# Design review: an antibody Fv against a FeoA-like protein

The target was the ferrous iron transporter FeoA-like domain-containing protein.

Target sequence (residues cited without a prefix): MIPLAFLPDGAKGIVRGIAGGYGVRRRLYELGFVEGTEVIVVRNMGAGPLIVSVYGSRLALGRGVAMKVLVEVGS

Starting Fv (heavy chain H: and light chain L:, each numbered sequentially): VH: EVQLVESGGGLIQPGGSLRLSCSASEFSFSNYFMTWVRQAPGKGLEWVSIISPTGDTLYADSVKGRFSISRDDSRNTLYLQMNSLRAEDTAVYYCARLLLRLARGTASLTFDIWGQGTMVTVSS VL: QSALTQPPSASGSPGQSVTISCTGTRSDIGGYLFVSWYQQHPGKAPKLIISENDIRPSGVPARFSGSKSGNRASLTVSGLQTEDEADYYCSSYDSEELELVFGTGTKVTVL

In silico complex, binder last:
Amino acid sequence: MIPLAFLPDGAKGIVRGIAGGYGVRRRLYELGFVEGTEVIVVRNMGAGPLIVSVYGSRLALGRGVAMKVLVEVGS
Amino acid sequence: EVQLVESGGGLIQPGGSLRLSCSASEFSFSNYFMTWVRQAPGKGLEWVSIISPTGDTLYADSVKGRFSISRDDSRNTLYLQMNSLRAEDTAVYYCARLLLRLARGTASLTFDIWGQGTMVTVSS
Amino acid sequence: QSALTQPPSASGSPGQSVTISCTGTRSDIGGYLFVSWYQQHPGKAPKLIISENDIRPSGVPARFSGSKSGNRASLTVSGLQTEDEADYYCSSYDSEELELVFGTGTKVTVL
């Protein structure tokens, strides 16, 4: 597993865990970041938010939150 | 050719602070993970910190809260701010490029280019 | 504790083969994780010699080869030469602790 924030544009990750306390985990679960969910990195350029696609919807994640989403790399 | 050059090492007392720099030539930092690795005299290699192309960081537990990695891509320079130094921080500090490759459903992480190191001695 | 265990030393005469093991206790060696190997001569910086378990970068002699099976990786130096006398380190990523780890190191001596 690696942090989602480490993946480049176009990469796919499969959610395997969330680092952090109950509140962080609950919020991310509500956004669809549950184990087995495919996340596609749409834009990870510069210091701005990470843009991802989850279930076909685009989300902006703060860098700190994106470092807490742990993924297995997809092909 | 492609080189990394560390600077800023020296002798410092326990509790002190020191800032290391690493300059790159012949490649741009902007697309690479950069890392610090240290080696205490007579000991093995120990990973210290990573910074992603977008500024995200990870630290070894032994330095977390005391060390801060940063990058200035416009100057092709990597930094390590070391605070609250201890005797066990005495080491040669290497700057290295970390190559992340996505392959066959996983990722590989390799230290493909290394600097020659700068010596930090923490002693009374 | 993340650790990759290597034998502290290995030796051989010129022309012989030496194999160095690198063993992890968790996912840092197992499954789909990659292992890399580094050579370090005294007073010098480490140099990458094997990436992704078994890939030899350009400029690394063919006598260096790597393999991985389960939680064990191996570096083999065949046709040992005097310049192969160095310290050797494996490295991998610990996915549970989110950190890079180095093996304990192996000093290779050419007799």

All structures and binding changes here were computed predictions, not laboratory measurements.

## CDR-H3 and the target's N-terminal segment

In comparison to the starting Fv, the variant carrying H:Leu109Phe showed a gain in predicted affinity. The leucine had made no stable contact with the target, whereas the phenylalanine packed against Phe6, in a helix near the target's N-terminus. The larger ring probably bridged a gap and gave that aromatic side chain a hydrophobic partner. This variant became the baseline, the best design so far and the parent of the next variant.

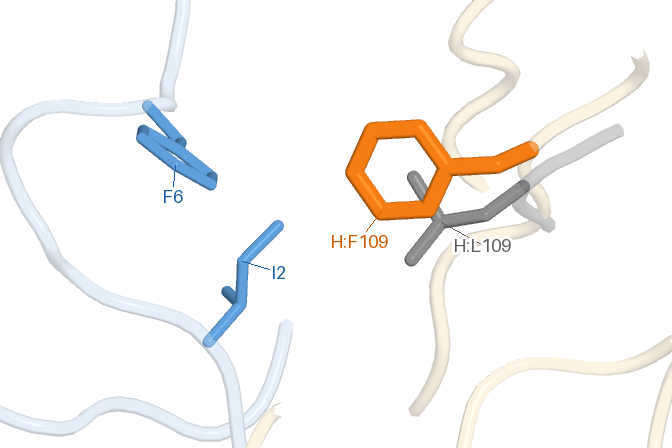
H:Leu109Phe, with the old side chain in gray, the new one in orange and target residues Ile2 and Phe6 in blue. In every panel, a dashed line is a polar contact in that particular model; the text counts only contacts that most of the models share.

With H:Leu100Ile swapped in, the Fv ended up a weaker binder in the model. The leucine had grazed Ile2 and Phe6, but the isoleucine held no contact, and H:Phe109 also lost its packing on Phe6. Branching closer to the backbone may have shifted the loop. The leucine stayed.

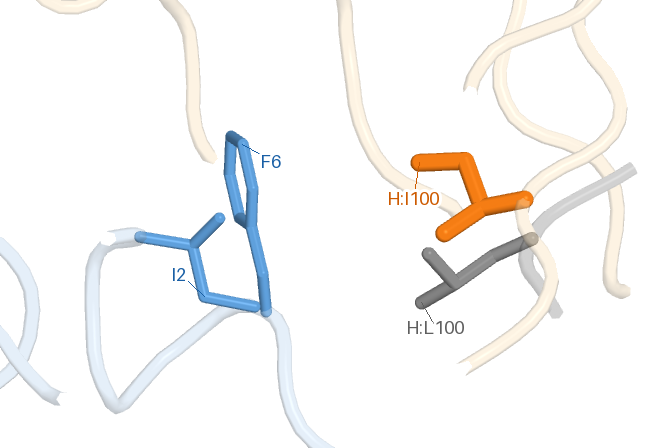
H:Leu100Ile beside target residues Ile2 and Phe6.

The model suggested that H:Leu98Val with H:Arg104Gly left affinity higher than before. Neither residue at H:98 engaged the target, and the glycine gave up the arginine's faint contacts with Val73 and Ser75. The contacts did not explain the gain, and neither mutation was tested alone. Both entered the baseline.

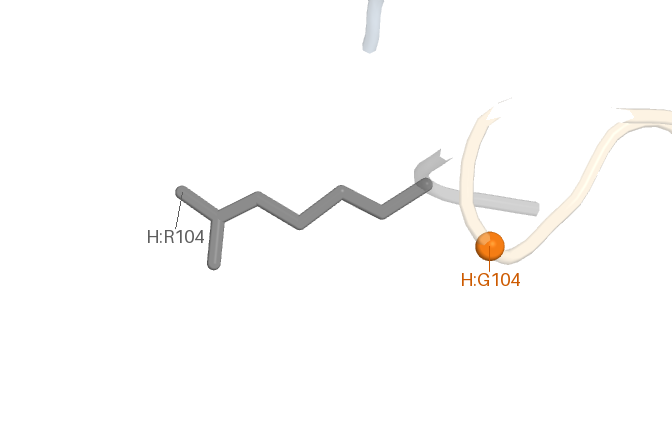
H:Arg104Gly, with the old binder laid onto the new pose and no target residue near enough to draw.

## The CDR3 loops at Leu70 and Val73

Compared with the baseline, the variant carrying L:Leu98Trp showed a large loss of predicted affinity. This CDR-L3 leucine had rested against Leu70, on a target strand. Tryptophan kept that contact and also reached Ala19, so lost contacts could not account for the result. The bulky indole may have fitted poorly despite touching more of the target, and it was not kept.

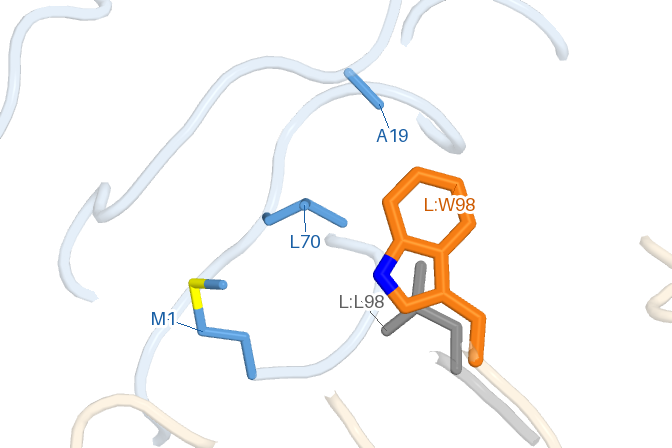
L:Leu98Trp with target residues Met1, Ala19 and Leu70.

Once H:Leu102Gly and H:Phe109Trp were introduced, the Fv ended up a far weaker predicted binder. In the baseline, H:Leu102 covered Leu7, Pro8 and Val73, while H:Phe109 met Phe6. The variant could not be placed reliably on the target and was dropped. Uncovering the hydrophobic patch, crowding Phe6 or both could have been responsible.

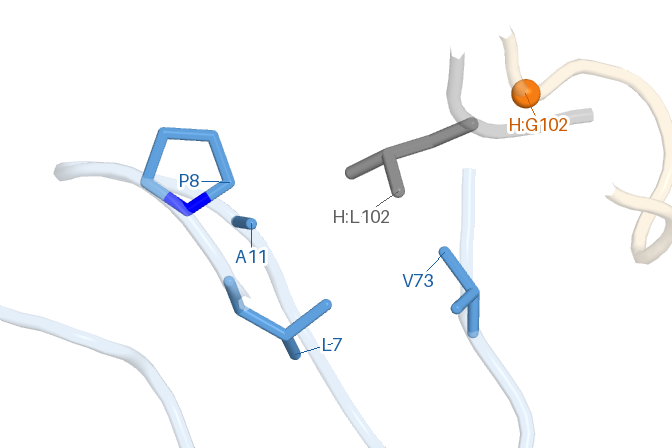
H:Leu102Gly laid onto the earlier design's pose, near target residues Leu7, Pro8, Ala11 and Val73.

The prediction was that L:Leu98Gly left affinity lower than before. Without a side chain, the position lost its packing against Leu70, so the leucine was retained. Since tryptophan had also done worse, this site seemed to suit a medium-sized hydrophobic residue.

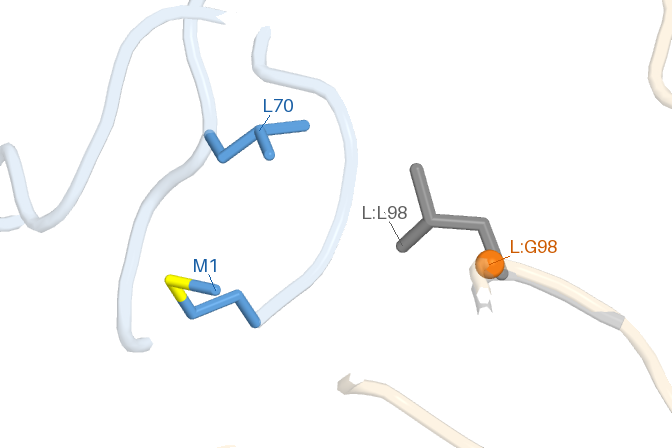
L:Leu98Gly with target residues Met1 and Leu70.

## Around Phe6 and Met1

Relative to the baseline, the variant carrying H:Phe33Met showed a loss of computed affinity. Both side chains at this CDR-H1 position packed on Phe6, but with methionine present, H:Asp56 no longer did. A flexible chain probably supported this cluster less well than a flat, rigid ring. The phenylalanine stayed.

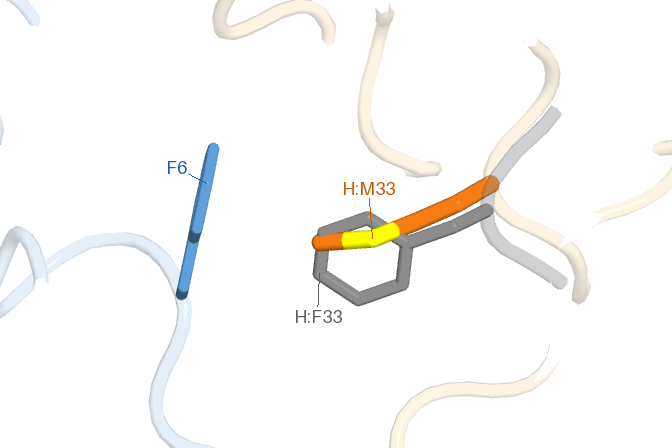
H:Phe33Met next to target residue Phe6.

Swapping in H:Ser52Tyr made the Fv a much weaker binder in the model. The small CDR-H2 serine had sat directly against Phe6, and the tyrosine variant had no trustworthy pose from which to read contacts. There was probably too little room for its ring, and the mutation was discarded.

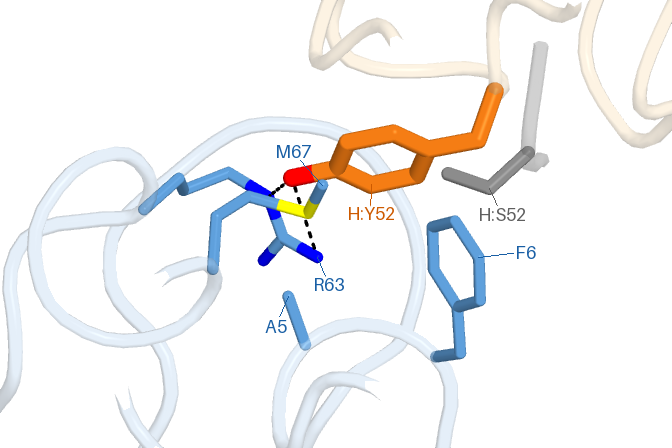
H:Ser52Tyr among target residues Ala5, Phe6, Arg63 and Met67.

The model indicated that H:Phe109Val together with L:Tyr93Gly left affinity far lower than before. The pair removed the CDR-H3 ring that met Phe6 and the CDR-L3 tyrosine that hydrogen-bonded to the backbone of Met1. The resulting pose was uncertain, and the cost could not be divided between the two mutations. Neither was carried forward.

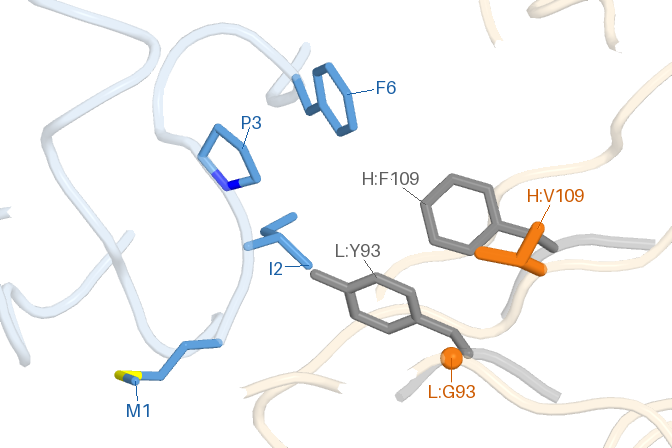
L:Tyr93Gly and H:Phe109Val with target residues Met1, Ile2, Pro3 and Phe6.

## The heavy chain across Phe6, Arg63 and Val73

Against the baseline, the variant carrying H:Phe33Met and H:Gly105Asn showed reduced predicted affinity. Methionine again touched Phe6 while H:Asp56 lost its contact there. In CDR-H3, asparagine preserved the glycine's hydrogen bond to Val73, which involved only backbone atoms. The loss resembled that from H:Phe33Met alone, so the methionine probably sufficed to explain it. The pair was set aside.

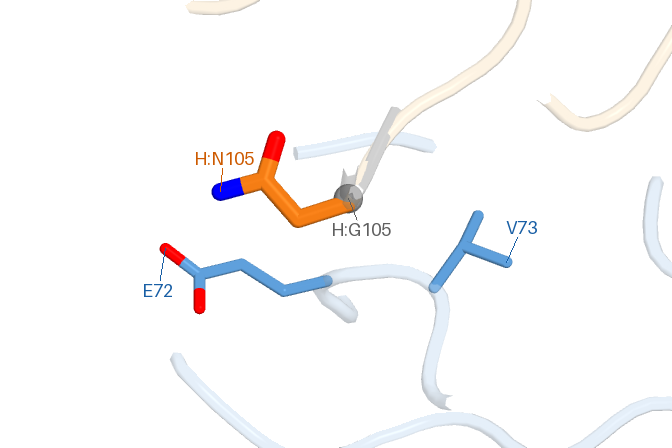
H:Gly105Asn alongside target residues Glu72 and Val73.

With H:Phe33Leu and H:Asp56Arg in place, the Fv ended up a far weaker predicted binder, with no dependable pose. Both original residues had packed on Phe6, and the aspartate had also touched Met67 and formed a salt bridge with Arg63. An arginine facing Arg63 would probably turn attraction into repulsion, although this variant did not isolate that effect. The baseline was unchanged.

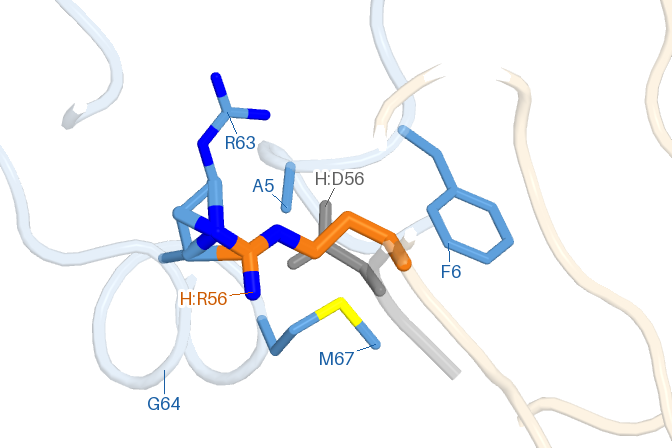
H:Asp56Arg with target residues Ala5, Phe6, Arg63, Gly64 and Met67.

The model suggested that H:Thr54Gly with H:Thr106Leu left affinity about where it was. In CDR-H2, H:Thr54 had packed on Asn44, Met45, Gly46 and Arg63 and hydrogen-bonded to Arg63. Glycine lost the packing but bonded to Arg63 through its backbone. In CDR-H3, H:Leu106 lacked the threonine's light touches on Met1 and Val73, and the bond from H:Gly105 to Val73 disappeared. The mutations could each have been neutral or could have cancelled out, and the pair was not adopted.

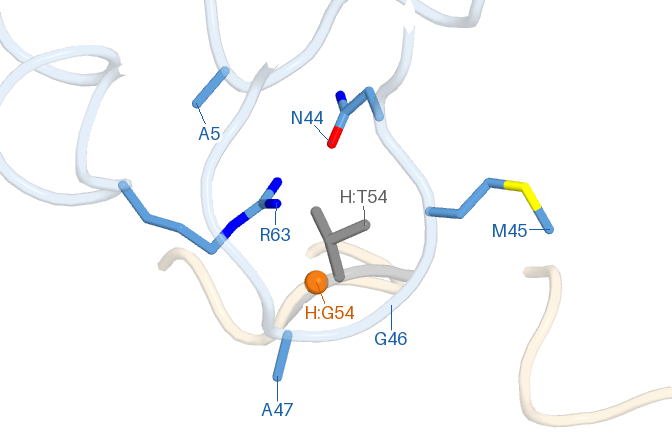
H:Thr54Gly near target residues Asn44, Met45, Gly46 and Arg63.

In comparison to the baseline, the variant carrying H:Ala107Gly showed essentially no change in predicted affinity. Alanine and glycine both only brushed Ile2, suggesting that this CDR-H3 methyl group contributed little. H:Asp56 lost its packing on Phe6 here without evident cost, so that contact alone was unlikely to explain the H:Phe33Met results. The alanine stayed.

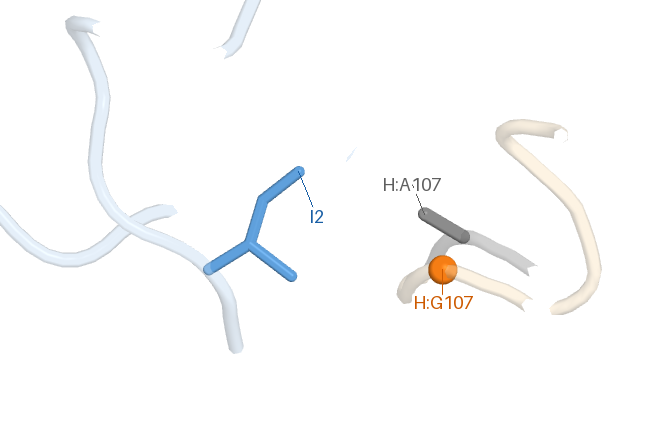
H:Ala107Gly beside target residue Ile2.

After H:Ser52Tyr and H:Leu102Arg were swapped in, the Fv came out a much weaker binder in the model and could not be positioned with confidence. The tyrosine beside Phe6 had already caused a large loss by itself. A charged arginine also seemed a poor match for the nonpolar Leu7, Pro8 and Val73 that the leucine had covered, but its own cost remained unknown. Both were dropped.

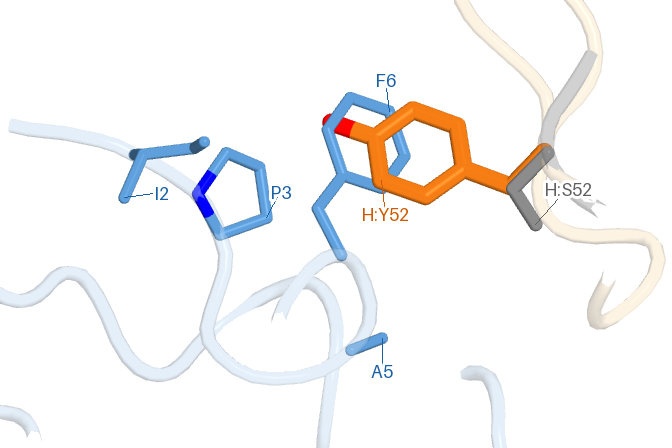
H:Ser52Tyr laid onto the earlier design's pose, with target residues Ile2, Pro3, Ala5 and Phe6.

According to the model, H:Phe33Leu alone left affinity lower than before, and it was not kept. Leucine only skimmed Phe6 where phenylalanine had packed against it, making it the second nonaromatic replacement to fall short. The loss was smaller than when H:Asp56Arg accompanied it, implying that the charge reversal had done additional harm.

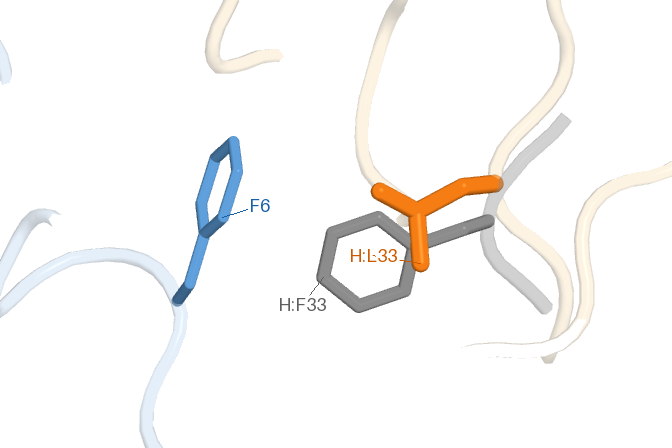
H:Phe33Leu next to target residue Phe6.

Compared with the baseline, the variant carrying only H:Thr54Gly showed a gain in predicted affinity and was adopted. Glycine again gave up the threonine's packing, including that on the Asn44 to Gly46 loop, and made a backbone hydrogen bond to Arg63. This time H:Asp56 gained packing on Arg63, and H:Gly105 kept its bond to Val73. Glycine may have let CDR-H2 settle more closely around Arg63. In the earlier pair, H:Thr106Leu had apparently offset this benefit, perhaps by disturbing the bond to Val73.

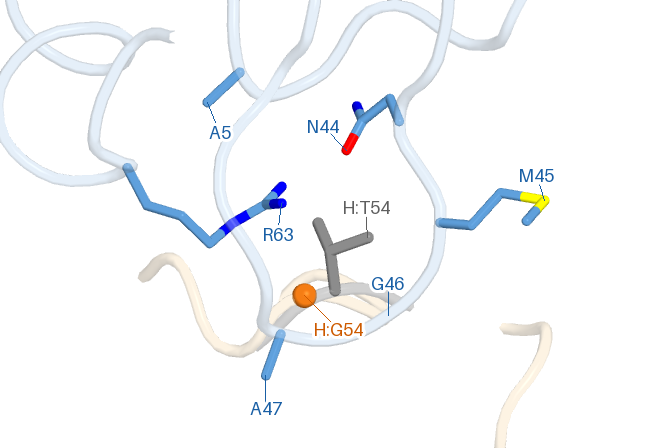
H:Thr54Gly with target residues Ala5, Asn44, Met45, Gly46, Ala47 and Arg63.

## The interface as a whole

The best design combined H:Thr54Gly, H:Leu98Val, H:Arg104Gly and H:Leu109Phe. It was predicted to bind far better than the starting Fv, with a confidently modelled interface.

Final Fv: VH: EVQLVESGGGLIQPGGSLRLSCSASEFSFSNYFMTWVRQAPGKGLEWVSIISPGGDTLYADSVKGRFSISRDDSRNTLYLQMNSLRAEDTAVYYCARVLLRLAGGTASFTFDIWGQGTMVTVSS VL: QSALTQPPSASGSPGQSVTISCTGTRSDIGGYLFVSWYQQHPGKAPKLIISENDIRPSGVPARFSGSKSGNRASLTVSGLQTEDEADYYCSSYDSEELELVFGTGTKVTVL

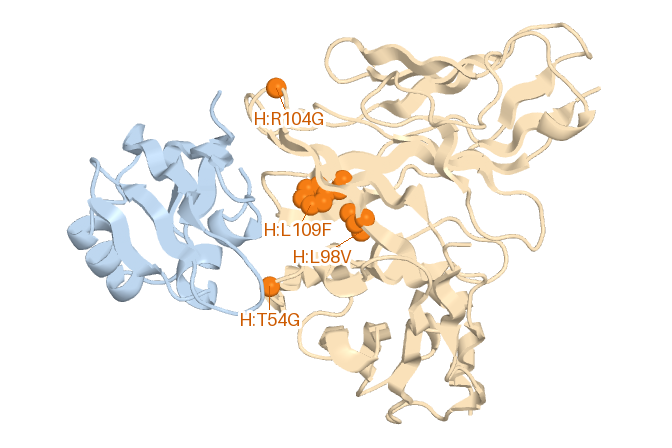
The final complex, with the target in pale blue, the binder in pale orange and side chains that differ from the start as orange spheres.

The predictions favored a binder that enclosed Phe6, with phenylalanines at H:33 and H:109, a small residue at H:52, and the untested H:Leu58 alongside. At Arg63, they favored an acidic side chain at H:56 and glycine at H:54.

Around that core, the preferred design placed medium-sized hydrophobic residues on nonpolar surfaces: L:Leu98 on Leu70, and H:Leu102 on Leu7, Pro8 and Val73. It also hydrogen-bonded to the target's backbone, through H:Gly105 at Val73 and through L:Tyr93 and L:Ser95 at Met1. Support for H:Leu102, L:Tyr93, H:Val98 and H:Gly104 came only from paired mutations.

The predictions argued against a bulky ring at H:52, methionine or leucine at H:33, positive charge at H:56, and either extreme of size at L:98. They also disfavored isoleucine at H:100 and, alongside H:Gly54, leucine at H:106, two changes at lightly touching positions that came with the loss of another CDR-H3 residue's contact.